# Fitting an antibody to the tail of a DUF1059 protein

A leucine ends the sequence of our target, a DUF1059 domain-containing protein from Rhodococcus. The binder is an antibody Fv whose heavy and light chains meet around that residue. The structures and binding effects described here, however plausible, are computed predictions and have not been measured.

Target sequence: MLAKPCEQAQNCDMKHTMSDDELRRAIREIQDRAHDARKRGDDVAAEELDRTVRGYQEQMMQRL

Starting design: VH: QVQLVQSGAEVKKPGSSVKVSCKASGGSFSQSPMHWVRQAPGQGLEWMGGIIPEFGLTDYNQRFKGRVTITADESTSTAYMELSSLRSEDTAVYYCARAEKSENDVTYVAYWGQGTLVTVSS VL: DIVMTQTPLSLSVTPGQPASISCRSSQSLVNSLGINLLHWYLQKPGQSPQLLIYFASTRGSGVPDRFSGSGSGTDFTLKISRVEAEDVGVYYCMQKPGFPRTFGQGTKLEIK

In silico complex, binder last:
Amino acid sequence: MLAKPCEQAQNCDMKHTMSDDELRRAIREIQDRAHDARKRGDDVAAEELDRTVRGYQEQMMQRL
Amino acid sequence: QVQLVQSGAEVKKPGSSVKVSCKASGGSFSQSPMHWVRQAPGQGLEWMGGIIPEFGLTDYNQRFKGRVTITADESTSTAYMELSSLRSEDTAVYYCARAEKSENDVTYVAYWGQGTLVTVSS
Amino acid sequence: DIVMTQTPLSLSVTPGQPASISCRSSQSLVNSLGINLLHWYLQKPGQSPQLLIYFASTRGSGVPDRFSGSGSGTDFTLKISRVEAEDVGVYYCMQKPGFPRTFGQGTKLEIK
Repeated sequence: MLAKPCEQAQNCDMKHTMSDDELRRAIREIQDRAHDARKRGDDVAAEELDRTVRGYQEQMMQRL
Repeated sequence: QVQLVQSGAEVKKPGSSVKVSCKASGGSFSQSPMHWVRQAPGQGLEWMGGIIPEFGLTDYNQRFKGRVTITADESTSTAYMELSSLRSEDTAVYYCARAEKSENDVTYVAYWGQGTLVTVSS
Repeated sequence: DIVMTQTPLSLSVTPGQPASISCRSSQSLVNSLGINLLHWYLQKPGQSPQLLIYFASTRGSGVPDRFSGSGSGTDFTLKISRVEAEDVGVYYCMQKPGFPRTFGQGTKLEIK
């Protein structure tokens, strides 16, 4: 189940006022980390990072 | 300088599908939300859905969810809207429309394509 | 859905006279930053819609200053200080904060 970013991570202090650039940077950075985790076979870490990305992407969708 | 050029008019039979393209120039295609809006003959505007191309993030008007699919190809700066299981009531002009962003990252639909007439008839 | 109600639905104006179009929403359109997410579009005969006003009161690029928007919350107004022949068409308001996005029914402006 996909949860809000604040519910899933230590980033619950993350401001609701993240700029689009900050949000995009966070998404790309976490996607890169998930890719790296997959390459080394750490599927648990990759899945957790994917969930974090989906939370940020939901924030991005509110700006549609 | 932003331009949205849509594919040409189509005539379709009931039960088939249509895929309308919208090629964007100017601005950042990947970061700008693209919306699809239709207008039946003599009627008002109806929002169908939208996409943020960079991450392929979509949302749909629930009236159409299940029949509409919106996609984007960043390499060609082109958005697509596919409507399946066509009915005569789907006869309309289909517009793509591109958002612009204020400095507060709040968007508003600012630019419109020329429209694509889709006619659904036996 | 947020319902957008425009009045009047049709308007006939002598050139040079003012015009006023109302748009009312079933829910407040103000966001957490105090921005009213209400936009106005003009669709001239045979053309695509074009942006006139965004965020209730900000004119789009290239839009003449005879167009102005006002209002907040649920009540919004588009005014044309002196109507010109090129202003003929259908005016729509659009709300953003609701999903789905919705438009008013349109107000047809004609020259008499």

Numbering runs sequentially along each chain, without an antibody scheme.

At the start, target Leu64 rests against heavy-chain Pro33, His35 and Ile52, while light-chain Arg101 hydrogen-bonds to its backbone. The CDR-H2 loop covers a helical patch around target Met60 and Met61. Heavy-chain Glu54 forms salt bridges with target Arg24 and Arg28, and heavy-chain Lys101 with target Asp20. This design is our first lead.

## Trial 1: heavy-chain Ser30Lys/Ile51Trp

Relative to the current lead, Ser30Lys/Ile51Trp is predicted to bind far worse. Heavy-chain Ser30 has no lasting target contact, and Ile51 only grazes target Leu64. The variant cannot be placed reliably. Bulky tryptophan may distort CDR-H2, or lysine may repel the target's arginines, but the two effects cannot be separated.

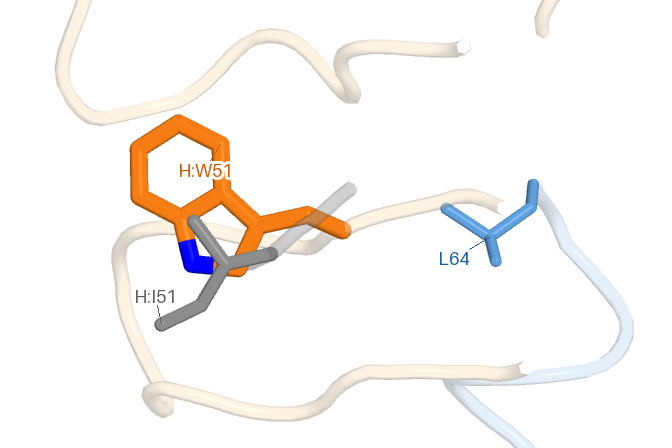
Heavy-chain Ile51Trp near target Leu64, with the old side chain gray, the new one orange and the target blue. Dashes in these pictures mark polar contacts in a single prediction; the text follows the consensus of the predictions, so the two can differ.

## Trial 2: heavy-chain Ile51Leu/Asp105Asn

With Ile51Leu/Asp105Asn, the binder is expected to underperform the current lead. Heavy-chain Asp105, in CDR-H3, lies against target Asp20 and hydrogen-bonds to its backbone despite their shared negative charge. Asparagine would remove that repulsion, yet the pair loses, and no dependable structure shows why.

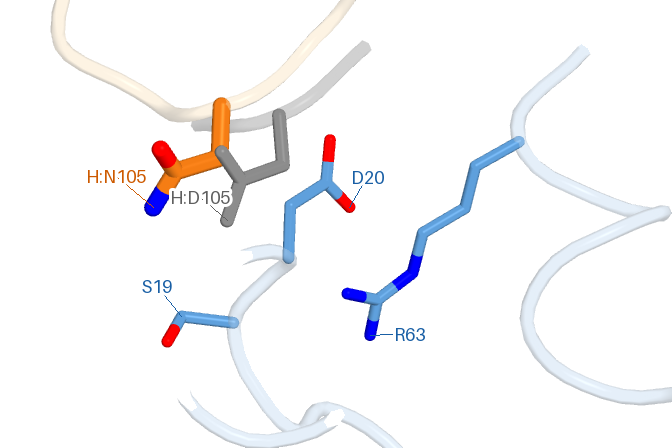
Heavy-chain Asp105Asn beside target Ser19, Asp20 and Arg63.

## Trial 3: heavy-chain Ile51Leu/Phe55Val

The computed effect of Ile51Leu/Phe55Val on binding is detrimental. Heavy-chain Phe55, in CDR-H2, leans on target Arg24 and Ile27. Valine may be too short to reach them, although the variant's position is uncertain and Ile51Leu could share the blame.

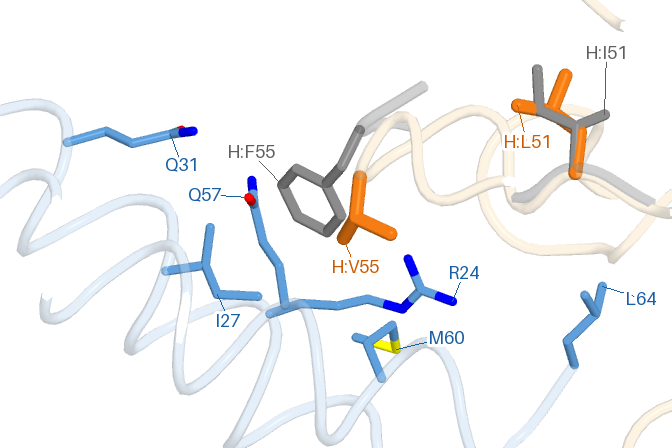
Heavy-chain Ile51Leu/Phe55Val laid onto the lead's pose, with target Arg24, Ile27, Met60 and Leu64.

## Trial 4: heavy-chain Phe55Leu/Thr58Ile

Phe55Leu/Thr58Ile, applied to the current lead, yields a looser predicted binder. It replaces the ring next to target Arg24 and Ile27, and puts a hydrophobic side chain where heavy-chain Thr58 brushes target Met61. With no trustworthy model of the complex, the new contacts are unknown.

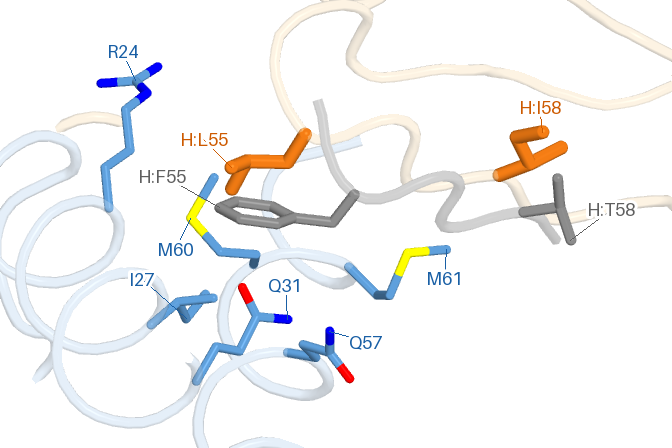
Heavy-chain Phe55Leu/Thr58Ile with target Arg24, Ile27, Met60 and Met61.

## Trial 5: heavy-chain Ile52Val/Asp105Lys

Modelled binding after Ile52Val/Asp105Lys is far worse than that of the current lead. Valine shortens heavy-chain Ile52, which touches target Met60, Met61 and Leu64. Lysine looks like a good charge partner for target Asp20, but its side chain cannot accept a backbone hydrogen bond as aspartate can. Either loss could matter, and no clear binding arrangement emerges.

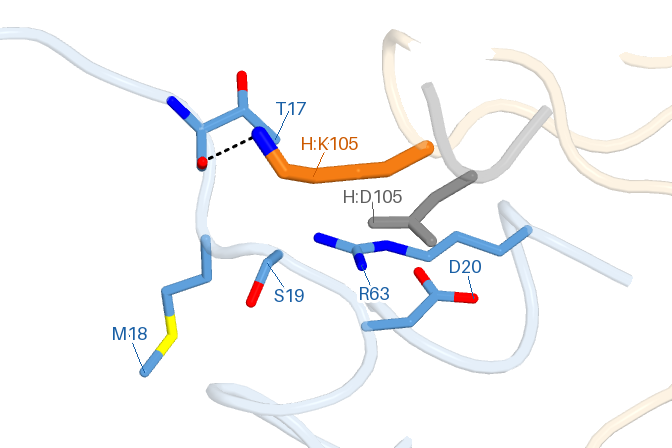
Heavy-chain Asp105Lys among target Thr17, Met18, Ser19, Asp20 and Arg63.

## Trial 6: heavy-chain Phe55Leu

Relative to the current lead, Phe55Leu alone is predicted to bind worse, so it is costly even without Thr58Ile. In this version of the loop, leucine may fail to replace the ring's contacts with target Arg24 and Ile27, though the structure is too uncertain to tell.

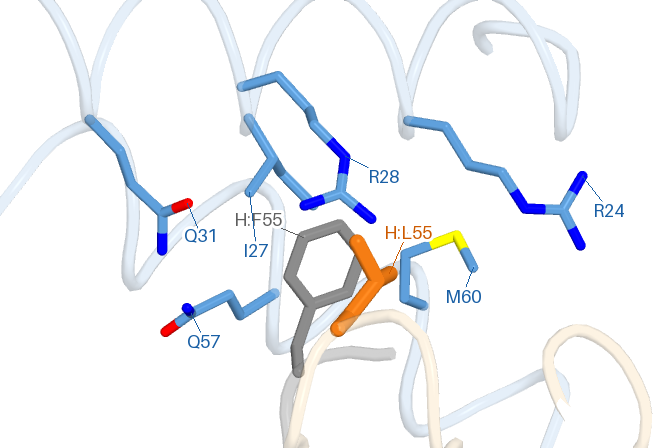
Heavy-chain Phe55Leu near target Arg24, Ile27, Arg28 and Met60.

## Trial 7: heavy-chain Ile51Met

With Ile51Met, the binder is expected to perform like the current lead. Methionine skims target Leu64 just as isoleucine does, and neighboring heavy-chain Ile52 loses contact with target Met61 at little apparent cost. The starting design remains the lead.

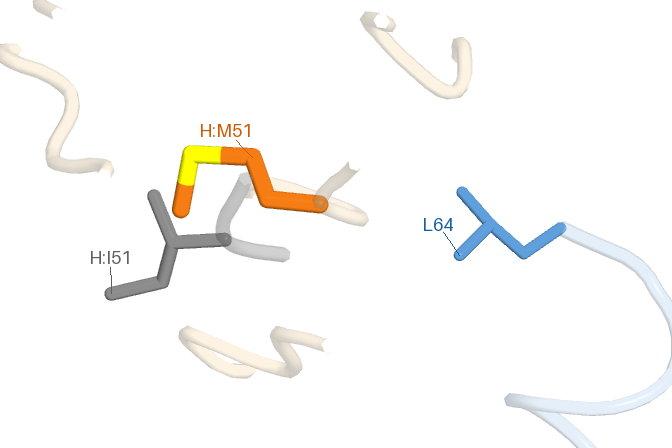
Heavy-chain Ile51Met next to target Leu64.

## Trial 8: light-chain Lys96Met

The computed effect of Lys96Met on binding is favorable. This CDR-L3 lysine makes glancing contact with target Gln62, Arg63 and Leu64. Methionine grazes only Leu64, but light-chain Phe99 now settles against that leucine. Removing a positive charge near target Arg63 may help the loop close around the hydrophobic tail. The mutation is carried forward.

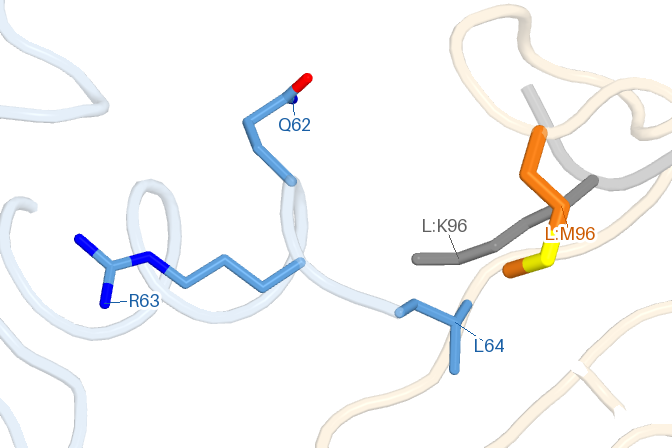
Light-chain Lys96Met with target Gln62, Arg63 and Leu64.

## Trial 9: heavy-chain Glu54Trp/Asp59Phe

Glu54Trp/Asp59Phe yields a far looser predicted binder than the current lead. Heavy-chain Glu54 lies along target Arg24 and Arg28 and pairs with their charges, while heavy-chain Asp59 lightly touches target Met61 and Leu64. The variant finds no convincing placement. Tryptophan cannot form those salt bridges, a likely cost, but phenylalanine may contribute too.

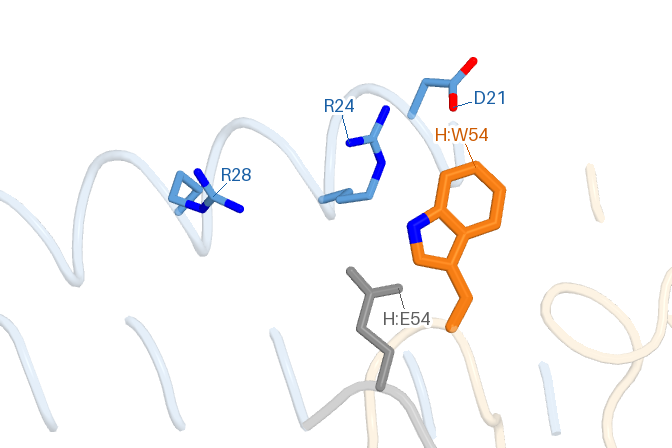
Heavy-chain Glu54Trp facing target Asp21, Arg24 and Arg28.

## Trial 10: light-chain Ser32Leu/Phe99Trp

Modelled binding after Ser32Leu/Phe99Trp is worse than that of the current lead. Light-chain position 32, in CDR-L1, has no stable target contact in either form, and both rings at position 99 sit against target Leu64. The contacts do not explain the drop.

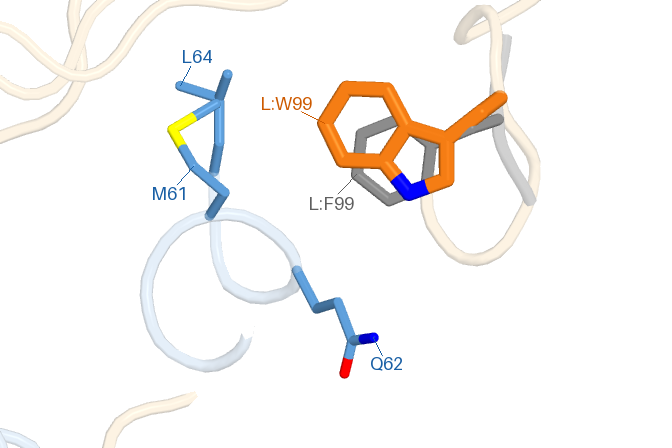
Light-chain Phe99Trp beside target Met61, Gln62 and Leu64.

## Trial 11: heavy-chain Glu54Asp/light-chain Pro97Ile

Relative to the current lead, Glu54Asp/Pro97Ile is predicted to bind better. The shorter heavy-chain acid keeps the salt bridges to target Arg24 and Arg28, although it no longer lies along them. Light-chain position 97 has no persistent target contact before or after, so any benefit from replacing proline is probably indirect, through the shape of CDR-L3. Neither mutation can be credited alone, and both join the lead.

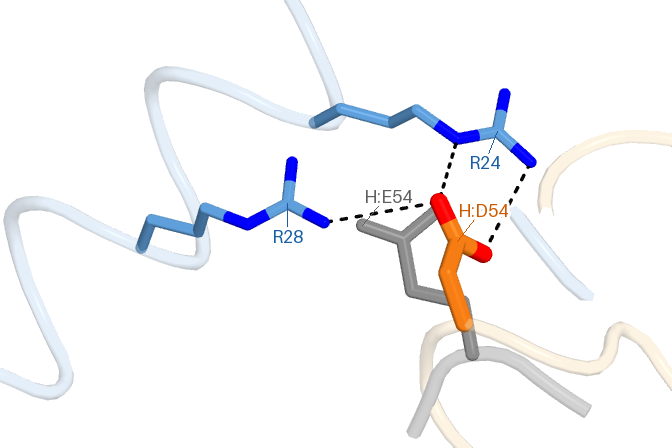
Heavy-chain Glu54Asp with target Arg24 and Arg28.

## Trial 12: heavy-chain Ser30Ile

With Ser30Ile, the binder is expected to underperform the current lead. Unlike serine, isoleucine just reaches target Arg24, and heavy-chain Asp54 and Phe55 gain packing against target Arg24 and Met60, respectively. However, the backbone hydrogen bond between heavy-chain Gln31 and target Arg24 disappears. That CDR-H1 bond may be worth more than the added contact.

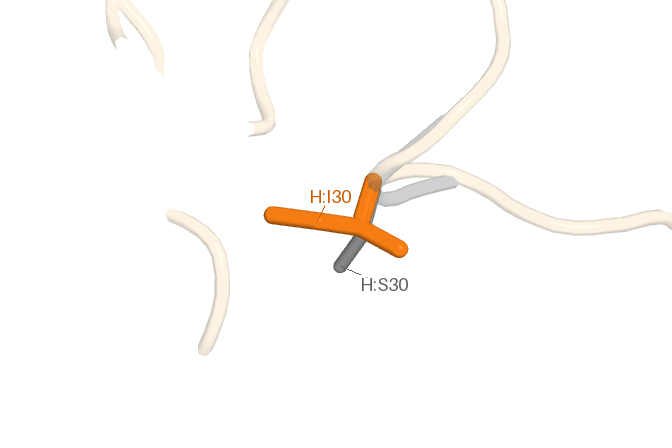
Heavy-chain Ser30Ile, with no target residue close enough to be drawn.

## Trial 13: heavy-chain Ile51His/Asp105Glu

The computed effect of Ile51His/Asp105Glu on binding is detrimental. Histidine still only brushes target Leu64. The longer glutamate meets target Ser19 and Arg63, giving up the hydrogen bond to Asp20 while staying near its repelling charge. CDR-H2 contacts shift, and heavy-chain Gln31 lets go of target Arg24. The lost hydrogen bonds are a plausible cause, though either mutation could be responsible.

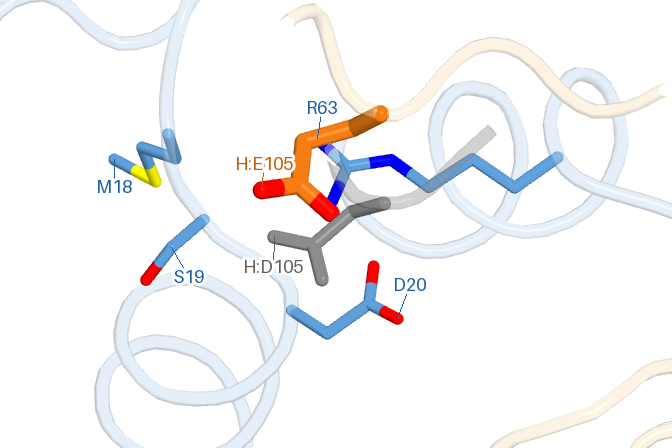
Heavy-chain Asp105Glu near target Met18, Ser19, Asp20 and Arg63.

## Trial 14: heavy-chain Phe55Leu/Thr58Ile

Phe55Leu/Thr58Ile, applied to the current lead, yields a tighter predicted binder and is kept. Heavy-chain position 55 stays on target Arg24 but trades Ile27 and Arg28 for Met60, a good hydrophobic partner for leucine. Heavy-chain position 58 still only skims target Met61. That methionine loses heavy-chain Ile52 and gains heavy-chain Asp59 and light-chain Phe99, while heavy-chain Asp54 releases target Arg28.

This same pair loses in trial 4. The three mutations adopted since then presumably change how the loops sit, making the repacking worthwhile.

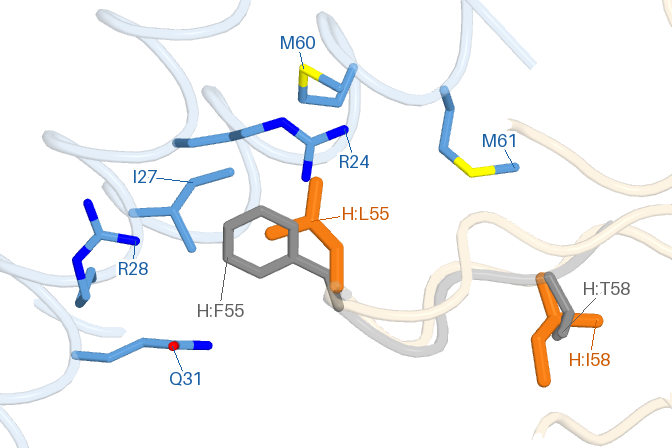
Heavy-chain Phe55Leu/Thr58Ile among target Arg24, Ile27, Arg28, Met60 and Met61.

## Trial 15: heavy-chain Asp59Trp

Modelled binding after Asp59Trp is far worse than that of the current lead. Tryptophan keeps the aspartate's contact with target Met61 and adds Leu64, and new contacts appear elsewhere with target Ile27, Arg28 and Arg63. Heavy-chain Leu57, however, comes off target Met61. These changes hardly explain so large a drop, but together with trial 9 the result suggests that an aromatic ring is a poor replacement for this small acid.

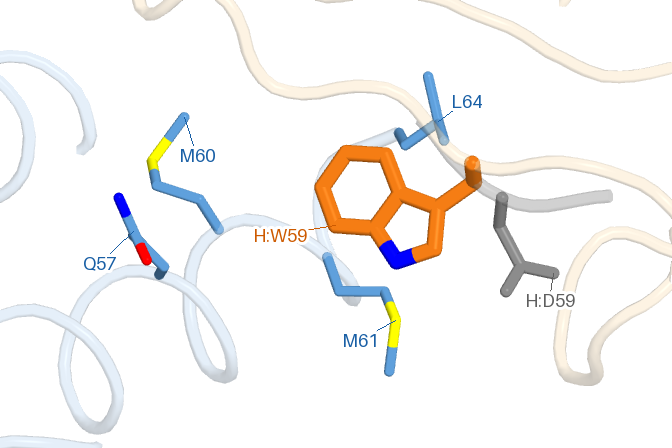
Heavy-chain Asp59Trp with target Gln57, Met60, Met61 and Leu64.

## The final design

The best design comes from trial 14 and carries heavy-chain Glu54Asp/Phe55Leu/Thr58Ile and light-chain Lys96Met/Pro97Ile. It is predicted to bind far better than the start, with moderate confidence in the modelled interface.

Final design: VH: QVQLVQSGAEVKKPGSSVKVSCKASGGSFSQSPMHWVRQAPGQGLEWMGGIIPDLGLIDYNQRFKGRVTITADESTSTAYMELSSLRSEDTAVYYCARAEKSENDVTYVAYWGQGTLVTVSS VL: DIVMTQTPLSLSVTPGQPASISCRSSQSLVNSLGINLLHWYLQKPGQSPQLLIYFASTRGSGVPDRFSGSGSGTDFTLKISRVEAEDVGVYYCMQMIGFPRTFGQGTKLEIK

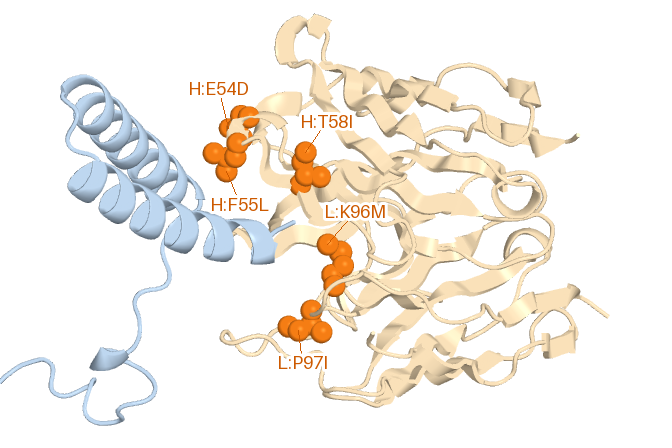
The whole final complex, with the target pale blue, the binder pale orange and the side chains that differ from the start as orange spheres.

## What this target wants

The predictions favor a largely hydrophobic cradle for the target's tail. Heavy-chain Pro33, His35 and Ile52 and light-chain Phe99 surround target Leu64, with light-chain Arg101 holding its backbone and methionine preferred to lysine at light-chain 96. Heavy-chain Leu55 and Leu57 cover target Met60 and Met61, although Leu55 is favored only alongside the other adopted mutations.

Around this cradle, the models favor well-placed polar groups. Heavy-chain Gln31 and an acid at position 54 hold target Arg24. Heavy-chain Lys101 and Asp105 engage target Asp20, while heavy-chain Asp105 and Thr107 secure target Arg63.

The predictions argue against tryptophan at heavy-chain 59 and isoleucine at heavy-chain 30. On the weaker evidence of paired mutations, they also discourage replacing heavy-chain Asp105 or putting tryptophan at heavy-chain 51 or 54.